# Mutations in a minibinder against a Synechococcus ATP-binding protein

The target is an ATP-binding protein from Synechococcus, possibly a single domain of it.

Target sequence: MENPSTHKKIINRIVSVPSMDSWDELINFISTETDQYISDKKKSYGLKLAAEEIISNIVRISEDKEGVIIKIKSQKVTSAKGKLAFELVIADNGVYFNPEFDSLENPSPKIKISERKEGGLGLFLAKVSCDSVKYIYKDFFNIYTLSINMEEIHDKLG

Starting binder sequence: MKPSLEELLEELVFLVPYAQTEVVPDIDEDDSEEEKRKKRRNARKKQGQRKRRLRLFRKYLEEIIR

This is the structural model for those sequences.
């Protein structure tokens, strides 16, 4: 059966190369889409932090590799109950990398500095700064979905 | 699943020196002038990336403690 809890409406998308040359383009896309659809400043900054951490990891892993692309799309998702969420979906066809969001724990003080150099606490903060995060690997793409719940649609923004 | 204040402060303790430490390009004497220019440009972009992350995190923190 179809998944009755999901109705997706794609808003915008970008396709680029994950490199320091494209960094400004990628973060501008994230910032513009987030600012346009997320009015709660805490959620907006949290989503930006999470997305930029994931993109930063993709760039670091892939910059010296040929043929790697990154895709980002923004979309609205409506559940069967009418609950609205804003999603950023980030995908790359680079080296397989599962961030293990479901198994990330609140790291103890021992991982403060060394794990940050490797992206450890940053991924944990990404996980907790969004309402949900999800990872799948499909058709040679790492696919990250970052979601922020919205009670009403964006037209309530005065 | 909200980050604790302790977790946020630990992140700040990391991000401040991370953003203040200069990114030095790894230039090899044998690099061409074009390669040297690219490495310097990339180092400047990485420095900007670190400073942006700190700036964004400070704004996030401000919203949490409001």

All structures and binding changes described here are computational predictions, and none has been checked by measurement.

1. The first design applies K45R/E63R to the starting binder, which serves as the template. Both sites are on binder helix 2. K45 lies against target M20, hydrogen-bonds to its backbone and forms a salt bridge with target D21, while E63 rests on target K41, K42 and Y45. Computed binding goes down sharply, and the template stays. Both arginines keep the old contacts, although binder E11 leaves target L125. A positive charge at 63 may be unwelcome beside the target's lysines, but the two mutations are not separated.

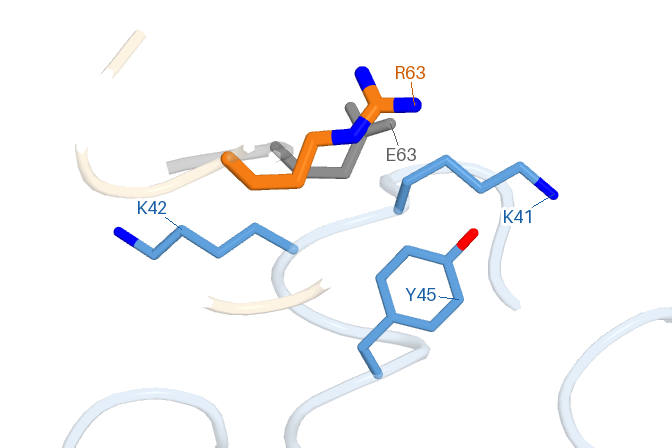
E63R beside target K41, K42 and Y45, with the old side chain in gray, the new one in orange and target residues in blue. The close-ups each come from a single predicted structure, whose polar contacts are dashed; the discussion ignores those that don't recur across predictions.

2. R52H/L56A changes the middle of helix 2. R52 touches target I27, hydrogen-bonds to target S31 and pairs with target E52; L56 sits against target Y45, K48 and L49. Predicted affinity is much lower, and the pair is dropped. The complex cannot be modelled with confidence, so the new contacts are unknown. Histidine lacks arginine's reach and dependable charge, and alanine removes most of leucine's nonpolar surface. Either loss could undermine the interface.

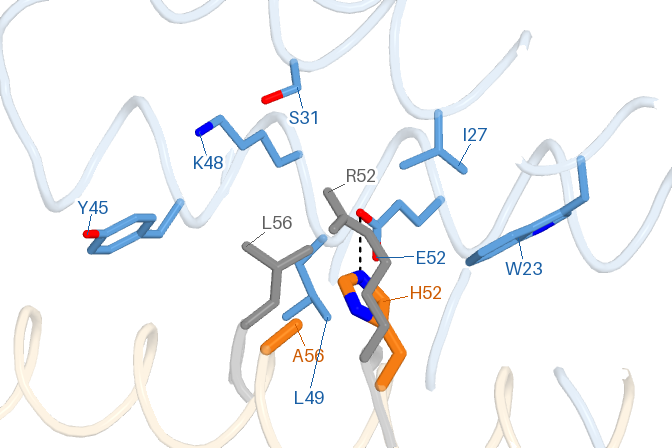
R52H/L56A with target W23, I27, S31, Y45, K48, L49 and E52.

3. K45H/K46N replaces neighboring lysines that both touch target M20, with K45 also bonding to the M20 backbone and target D21. The design ranks far below the template and is set aside. H45 meets target M20 and W23 but makes neither polar interaction, and N46 only grazes M20. The loss of those bonds without much new packing is a plausible cause, though the asparagine may contribute.

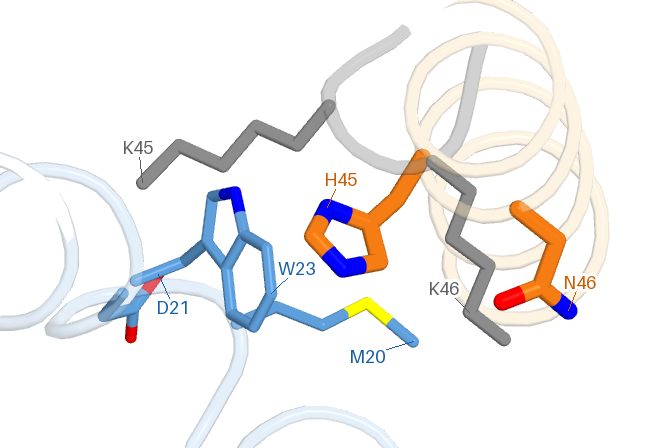
K45H/K46N near target M20, D21 and W23.

4. E7Q/R55Y alters both helices. E7, on helix 1, hydrogen-bonds to target N106 and touches target F124, while R55, on helix 2, has no consistent partner on the target. The pair is computed to be favorable, and this design becomes the template. Q7 keeps the F124 contact without the N106 bond, and Y55 just brushes target Y45. A neutral amide may sit more comfortably than a carboxylate beside an aromatic ring, but the contacts offer no clear explanation, and neither mutation can be credited alone.

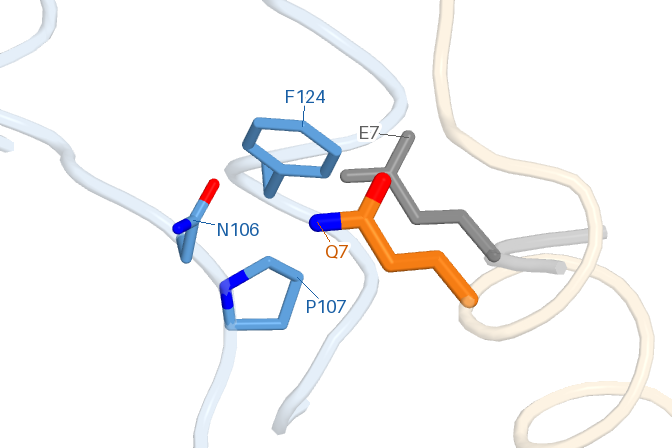
E7Q with target N106, P107 and F124.

5. In M1S/Y60W, the N-terminal methionine being replaced touches target F124 and V128, and the tyrosine on helix 2 lies among target K42, Y45, G46, L49 and S129. Computed binding goes up, so both mutations join E7Q/R55Y in the template. S1 retains only a faint contact with V128. W60 keeps the tyrosine's neighbors and also reaches target L125. Elsewhere, binder E11 and R53 gain hydrogen bonds to the backbone of target L121 and G119, respectively. The larger ring probably fills this site better, although its effect is not isolated from that of M1S.

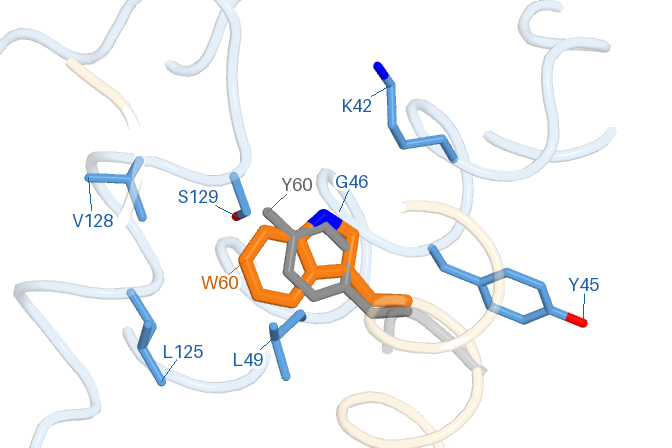
Y60W among target K42, Y45, G46, L49, L125, V128 and S129.

6. E11F/Y55W introduces larger aromatic side chains. E11, on helix 1, touches target L121 and L125 and bonds to the L121 backbone; Y55 hardly reaches target Y45. Predicted affinity is about the same, and the template is retained. F11 spreads over target P107, L121, F124 and L125, while W55 remains peripheral. Binder R53 gains a salt bridge with target E118 but loses its bond to target G119, and binder R52 loses its bond to target S31. The added nonpolar contact may simply offset the lost hydrogen bonds, including that of E11.

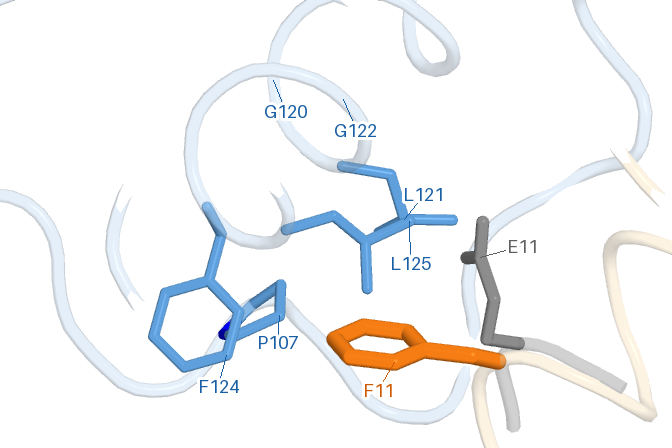
E11F with target P107, G120, L121, G122, F124 and L125.

7. K46E/I64V reverses the charge of a residue touching target M20 and shortens one touching target K42. The design ranks level with the template and is not carried forward. E46 makes only slight contact with M20, V64 still meets K42, and binder Q7 trades target F124 for a hydrogen bond to target N106. Tolerance of a charge reversal suggests that the lysine at 46 contributes little.

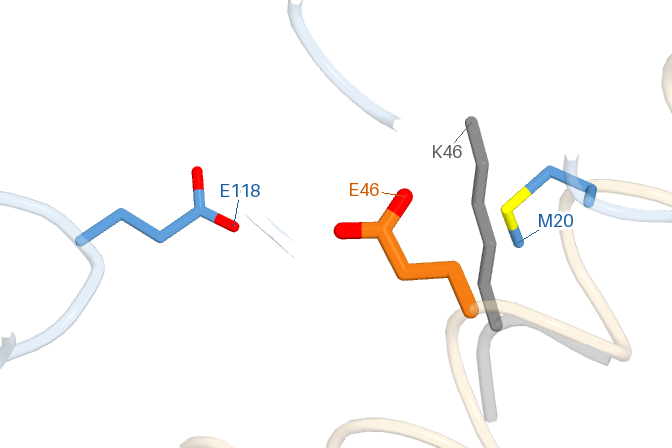
K46E with target M20 and E118.

8. K45N/K59L removes two positive charges from helix 2. K45 engages target M20 and D21, and K59 lies along target Y45. By the score, this design is inferior, and the template stands. N45 preserves the contact and backbone bond with M20 but cannot form the D21 salt bridge; L59 still touches Y45. The missing salt bridge may matter. So may the charge at 59, since a cation can interact favorably with a tyrosine ring.

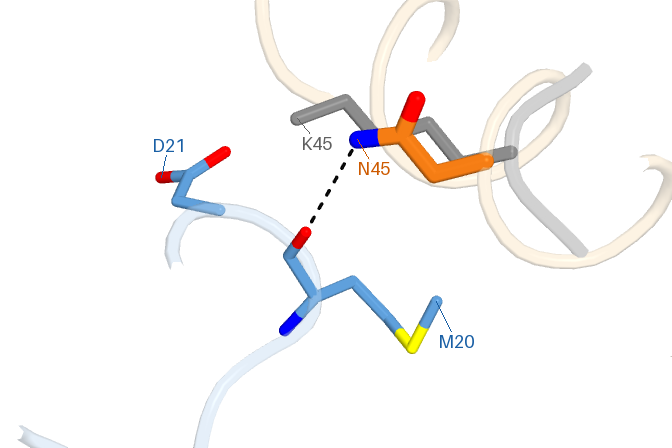
K45N beside target M20 and D21.

9. E10G/I64V trims E10, which sits on helix 1 just within reach of target L121, and I64, which contacts target K42. Computed binding is essentially unchanged, leaving the template in place. G10 is marginally close to target R116, and V64 again keeps the K42 contact. Position 10 appears to offer the interface little, even accepting glycine, which usually weakens a helix. As in design 7, valine seems sufficient at 64.

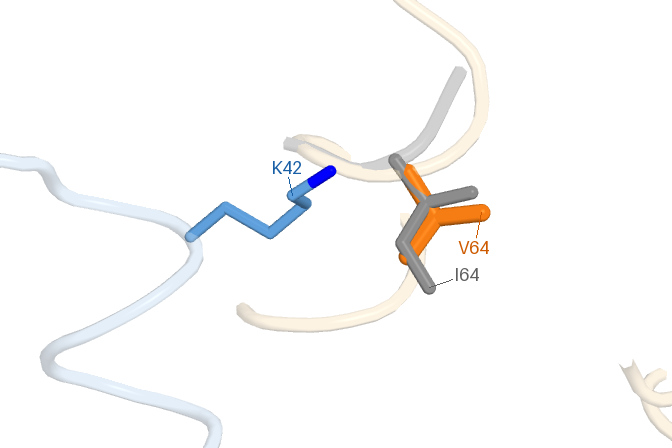
I64V beside target K42.

10. Q49R/E63G changes a glutamine lying against target M20 and W23 and a glutamate lying against target K41 and K42. Predicted affinity is lower, and neither mutation is kept. R49 holds W23 but loses M20, while G63 has only a trace of contact with K42. Binder E11 also loses its L121 backbone bond and its L125 contact on the target. Glycine removes a negative charge near the lysines and may loosen the end of helix 2, but the arginine could share responsibility.

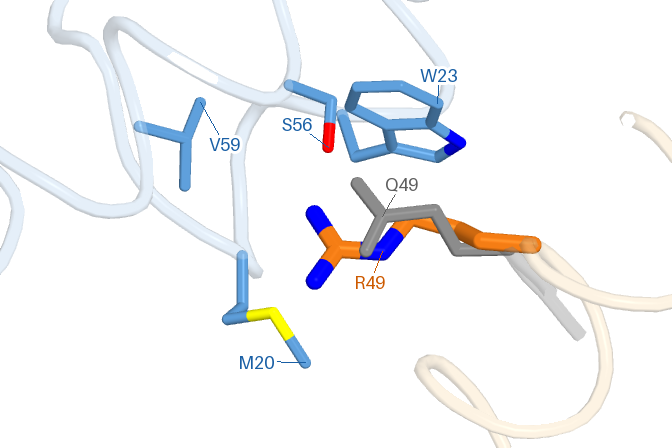
Q49R with target M20, W23, S56 and V59.

11. K46I/R53K replaces the lysine touching target M20 and an arginine that pairs with target E53 and hydrogen-bonds to the backbone of target E118 and G119. There is no appreciable change in rank, and the template remains. I46 is barely in contact with M20. K53 keeps the salt bridge and gives up the backbone bonds. This suggests that a positive charge facing E53 is enough, with the bonds to the target loop being dispensable.

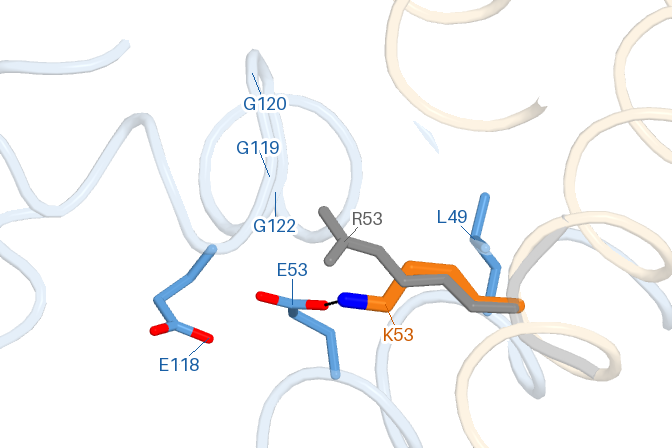
R53K with target L49, E53, E118, G119, G120 and G122.

12. K45W/K59R revisits the lysine bonded to target M20 and D21 and the lysine on target Y45. The pair is computed to be roughly neutral and is not adopted. The binder shifts its pose. W45 loses both polar interactions but contacts a broad patch made of target M20, W23, S56, V59 and R60. R59 stays on Y45 and adds a hydrogen bond to it. Binder N42 also bonds to target E63, while binder R53 comes close to the like-charged target R60. The new packing and bonds may compensate for what K45 supplied, so its salt bridge is apparently not indispensable.

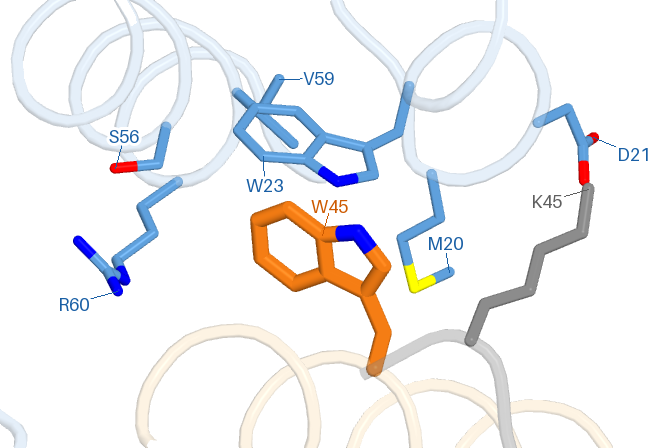
K45W with target M20, D21, W23, S56, V59 and R60.

13. K45L/E63D puts leucine in place of the lysine at target M20 and D21 and shortens the glutamate at target K41 and K42. Computed binding goes down steeply, and the design is discarded. L45 touches only M20, with neither the lysine's polar bonds nor the tryptophan's broad coverage. D63 keeps its charge but contacts only K42. Length as well as charge may therefore count at 63, although the change at 45 could account for the decline.

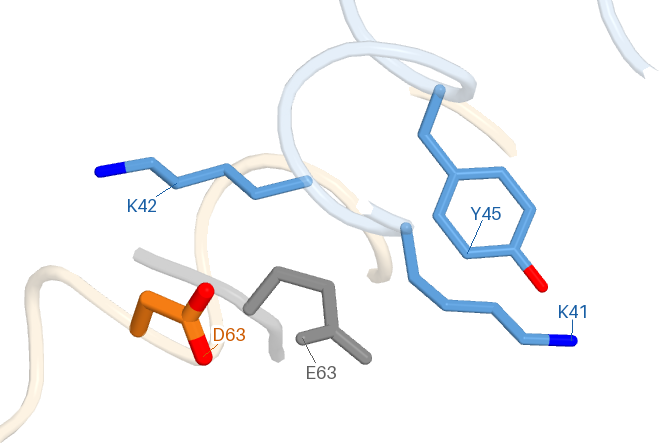
E63D with target K41, K42 and Y45.

14. L56I/K59D affects L56, which in the current template touches target K48, L49 and E52, and K59, which touches target Y45. The result is far inferior by the score, so the template is unchanged. I56 retains only L49, and D59 remains against Y45. A carboxylate is probably a poor partner for the tyrosine ring, while the reduced packing at 56 is another possible cause.

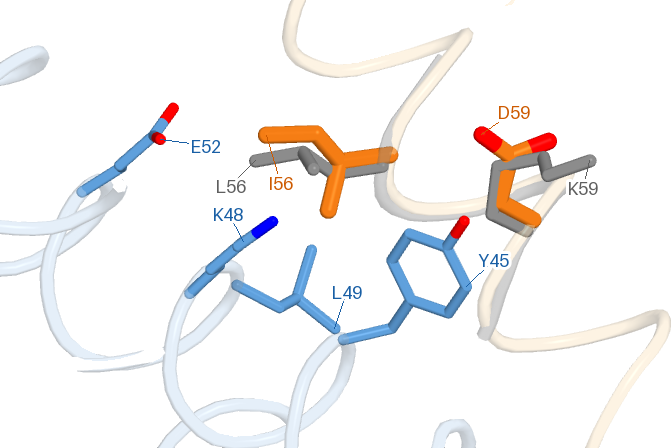
L56I/K59D with target Y45, K48, L49 and E52.

15. K46I/K59W makes nonpolar replacements for the lysines touching target M20 and Y45, respectively. This design ranks lower and is not kept. I46 again only skims M20, and W59 contacts Y45. Binder E11 and R53 lose their backbone bonds to target L121 and G119. Because K46I is tolerated in design 11, K59W is the likelier cause, suggesting that bulk does not substitute for positive charge at 59.

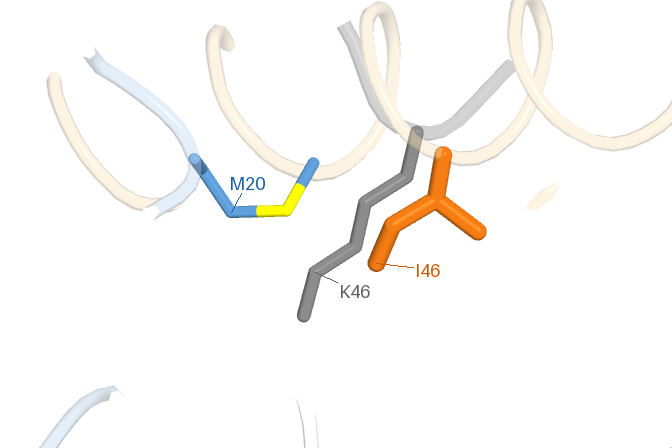
K46I beside target M20.

16. F14Y/L56I adds a hydroxyl to the helix 1 phenylalanine lying over target G119 and G120, and changes the branching of the leucine at target K48, L49 and E52. Predicted affinity is comparable to that of the template, which is retained. Y14 adds contact with target R116 and bonds to the G119 backbone, while binder R53 loses its own bond there. I56 meets target Y45, K48 and L49. Isoleucine can evidently fit, which points toward K59D as the main liability in design 14, unless Y14 is masking a cost here.

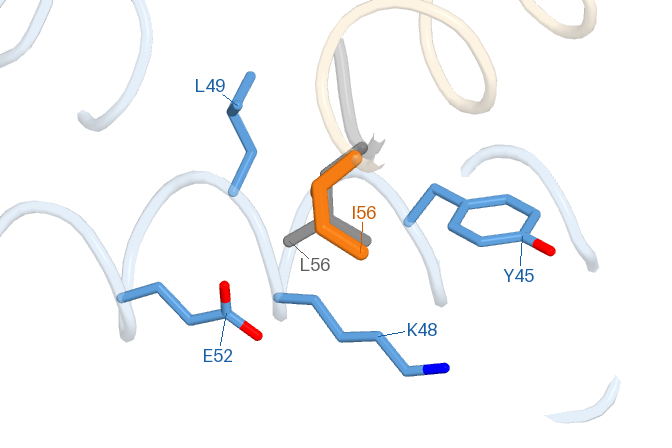
L56I with target Y45, K48, L49 and E52.

17. F14Y/W60N combines the same change over target G119 and G120 with replacement of the tryptophan among target K42, Y45, G46, L49, L125 and S129. The pair is computed to be strongly unfavorable and is rejected. No reliable binding pose emerges. Since F14Y is tolerated in design 16, W60N is the probable cause: a small polar side chain would leave much of the ring's site empty.

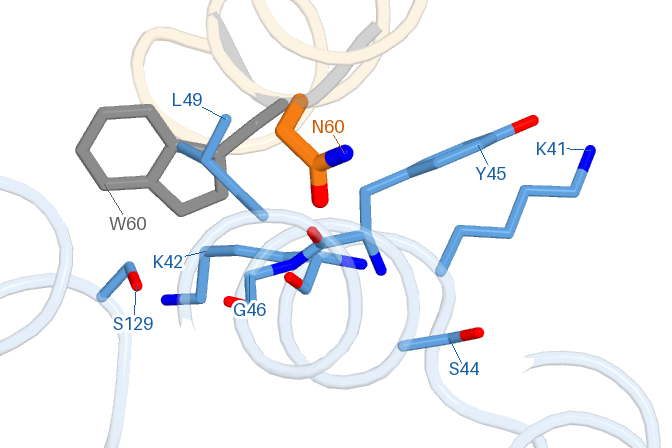
W60N, laid onto the template's pose, with target K41, K42, S44, Y45, G46, L49 and S129.

The best design overall is design 5, which carries M1S/E7Q/R55Y/Y60W. It ranks higher than the starting binder, and its interface is predicted with confidence.

Final binder sequence: SKPSLEQLLEELVFLVPYAQTEVVPDIDEDDSEEEKRKKRRNARKKQGQRKRRLYLFRKWLEEIIR

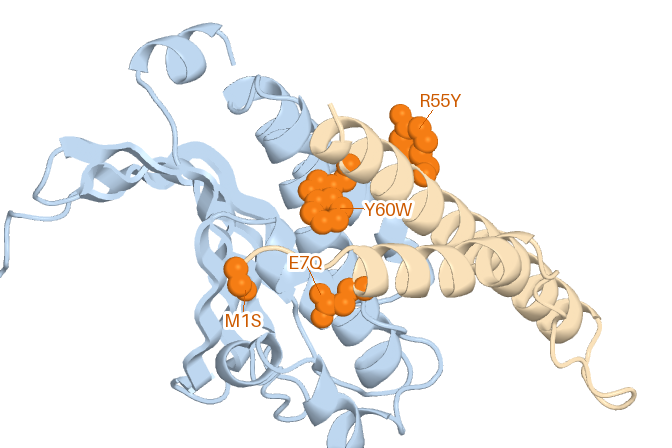
The final complex, with the target in pale blue, the binder in pale orange and side chains that differ from the start as orange spheres.

The predictions favor an interface carried mainly by binder helix 2, though the paired mutations make each positional preference an inference. Position 60 calls for a large aromatic side chain, with tryptophan reaching target Y45, L49 and L125. Position 56 suits leucine or possibly isoleucine against target L49. Arginine at 52 and arginine or lysine at 53 complement target E52 and E53. Position 59 favors lysine or arginine on target Y45, and glutamate remains the best-supported choice at 63, beside target K41 and K42. At 45, lysine serves target M20 and D21; tryptophan is an alternative seen only with R59 and a shifted pose.

On helix 1, the best design has neutral Q7 against target F124, and the predictions accept glutamate or phenylalanine at 11 and phenylalanine or tyrosine at 14. Binder positions 10, 46 and 64 show room for variation, without a computed gain. The predictions argue against a small polar residue at 60, shrinking 52 and 56 together, an acidic or nonpolar residue at 59, and replacing K45 or E63 without a compensating interaction.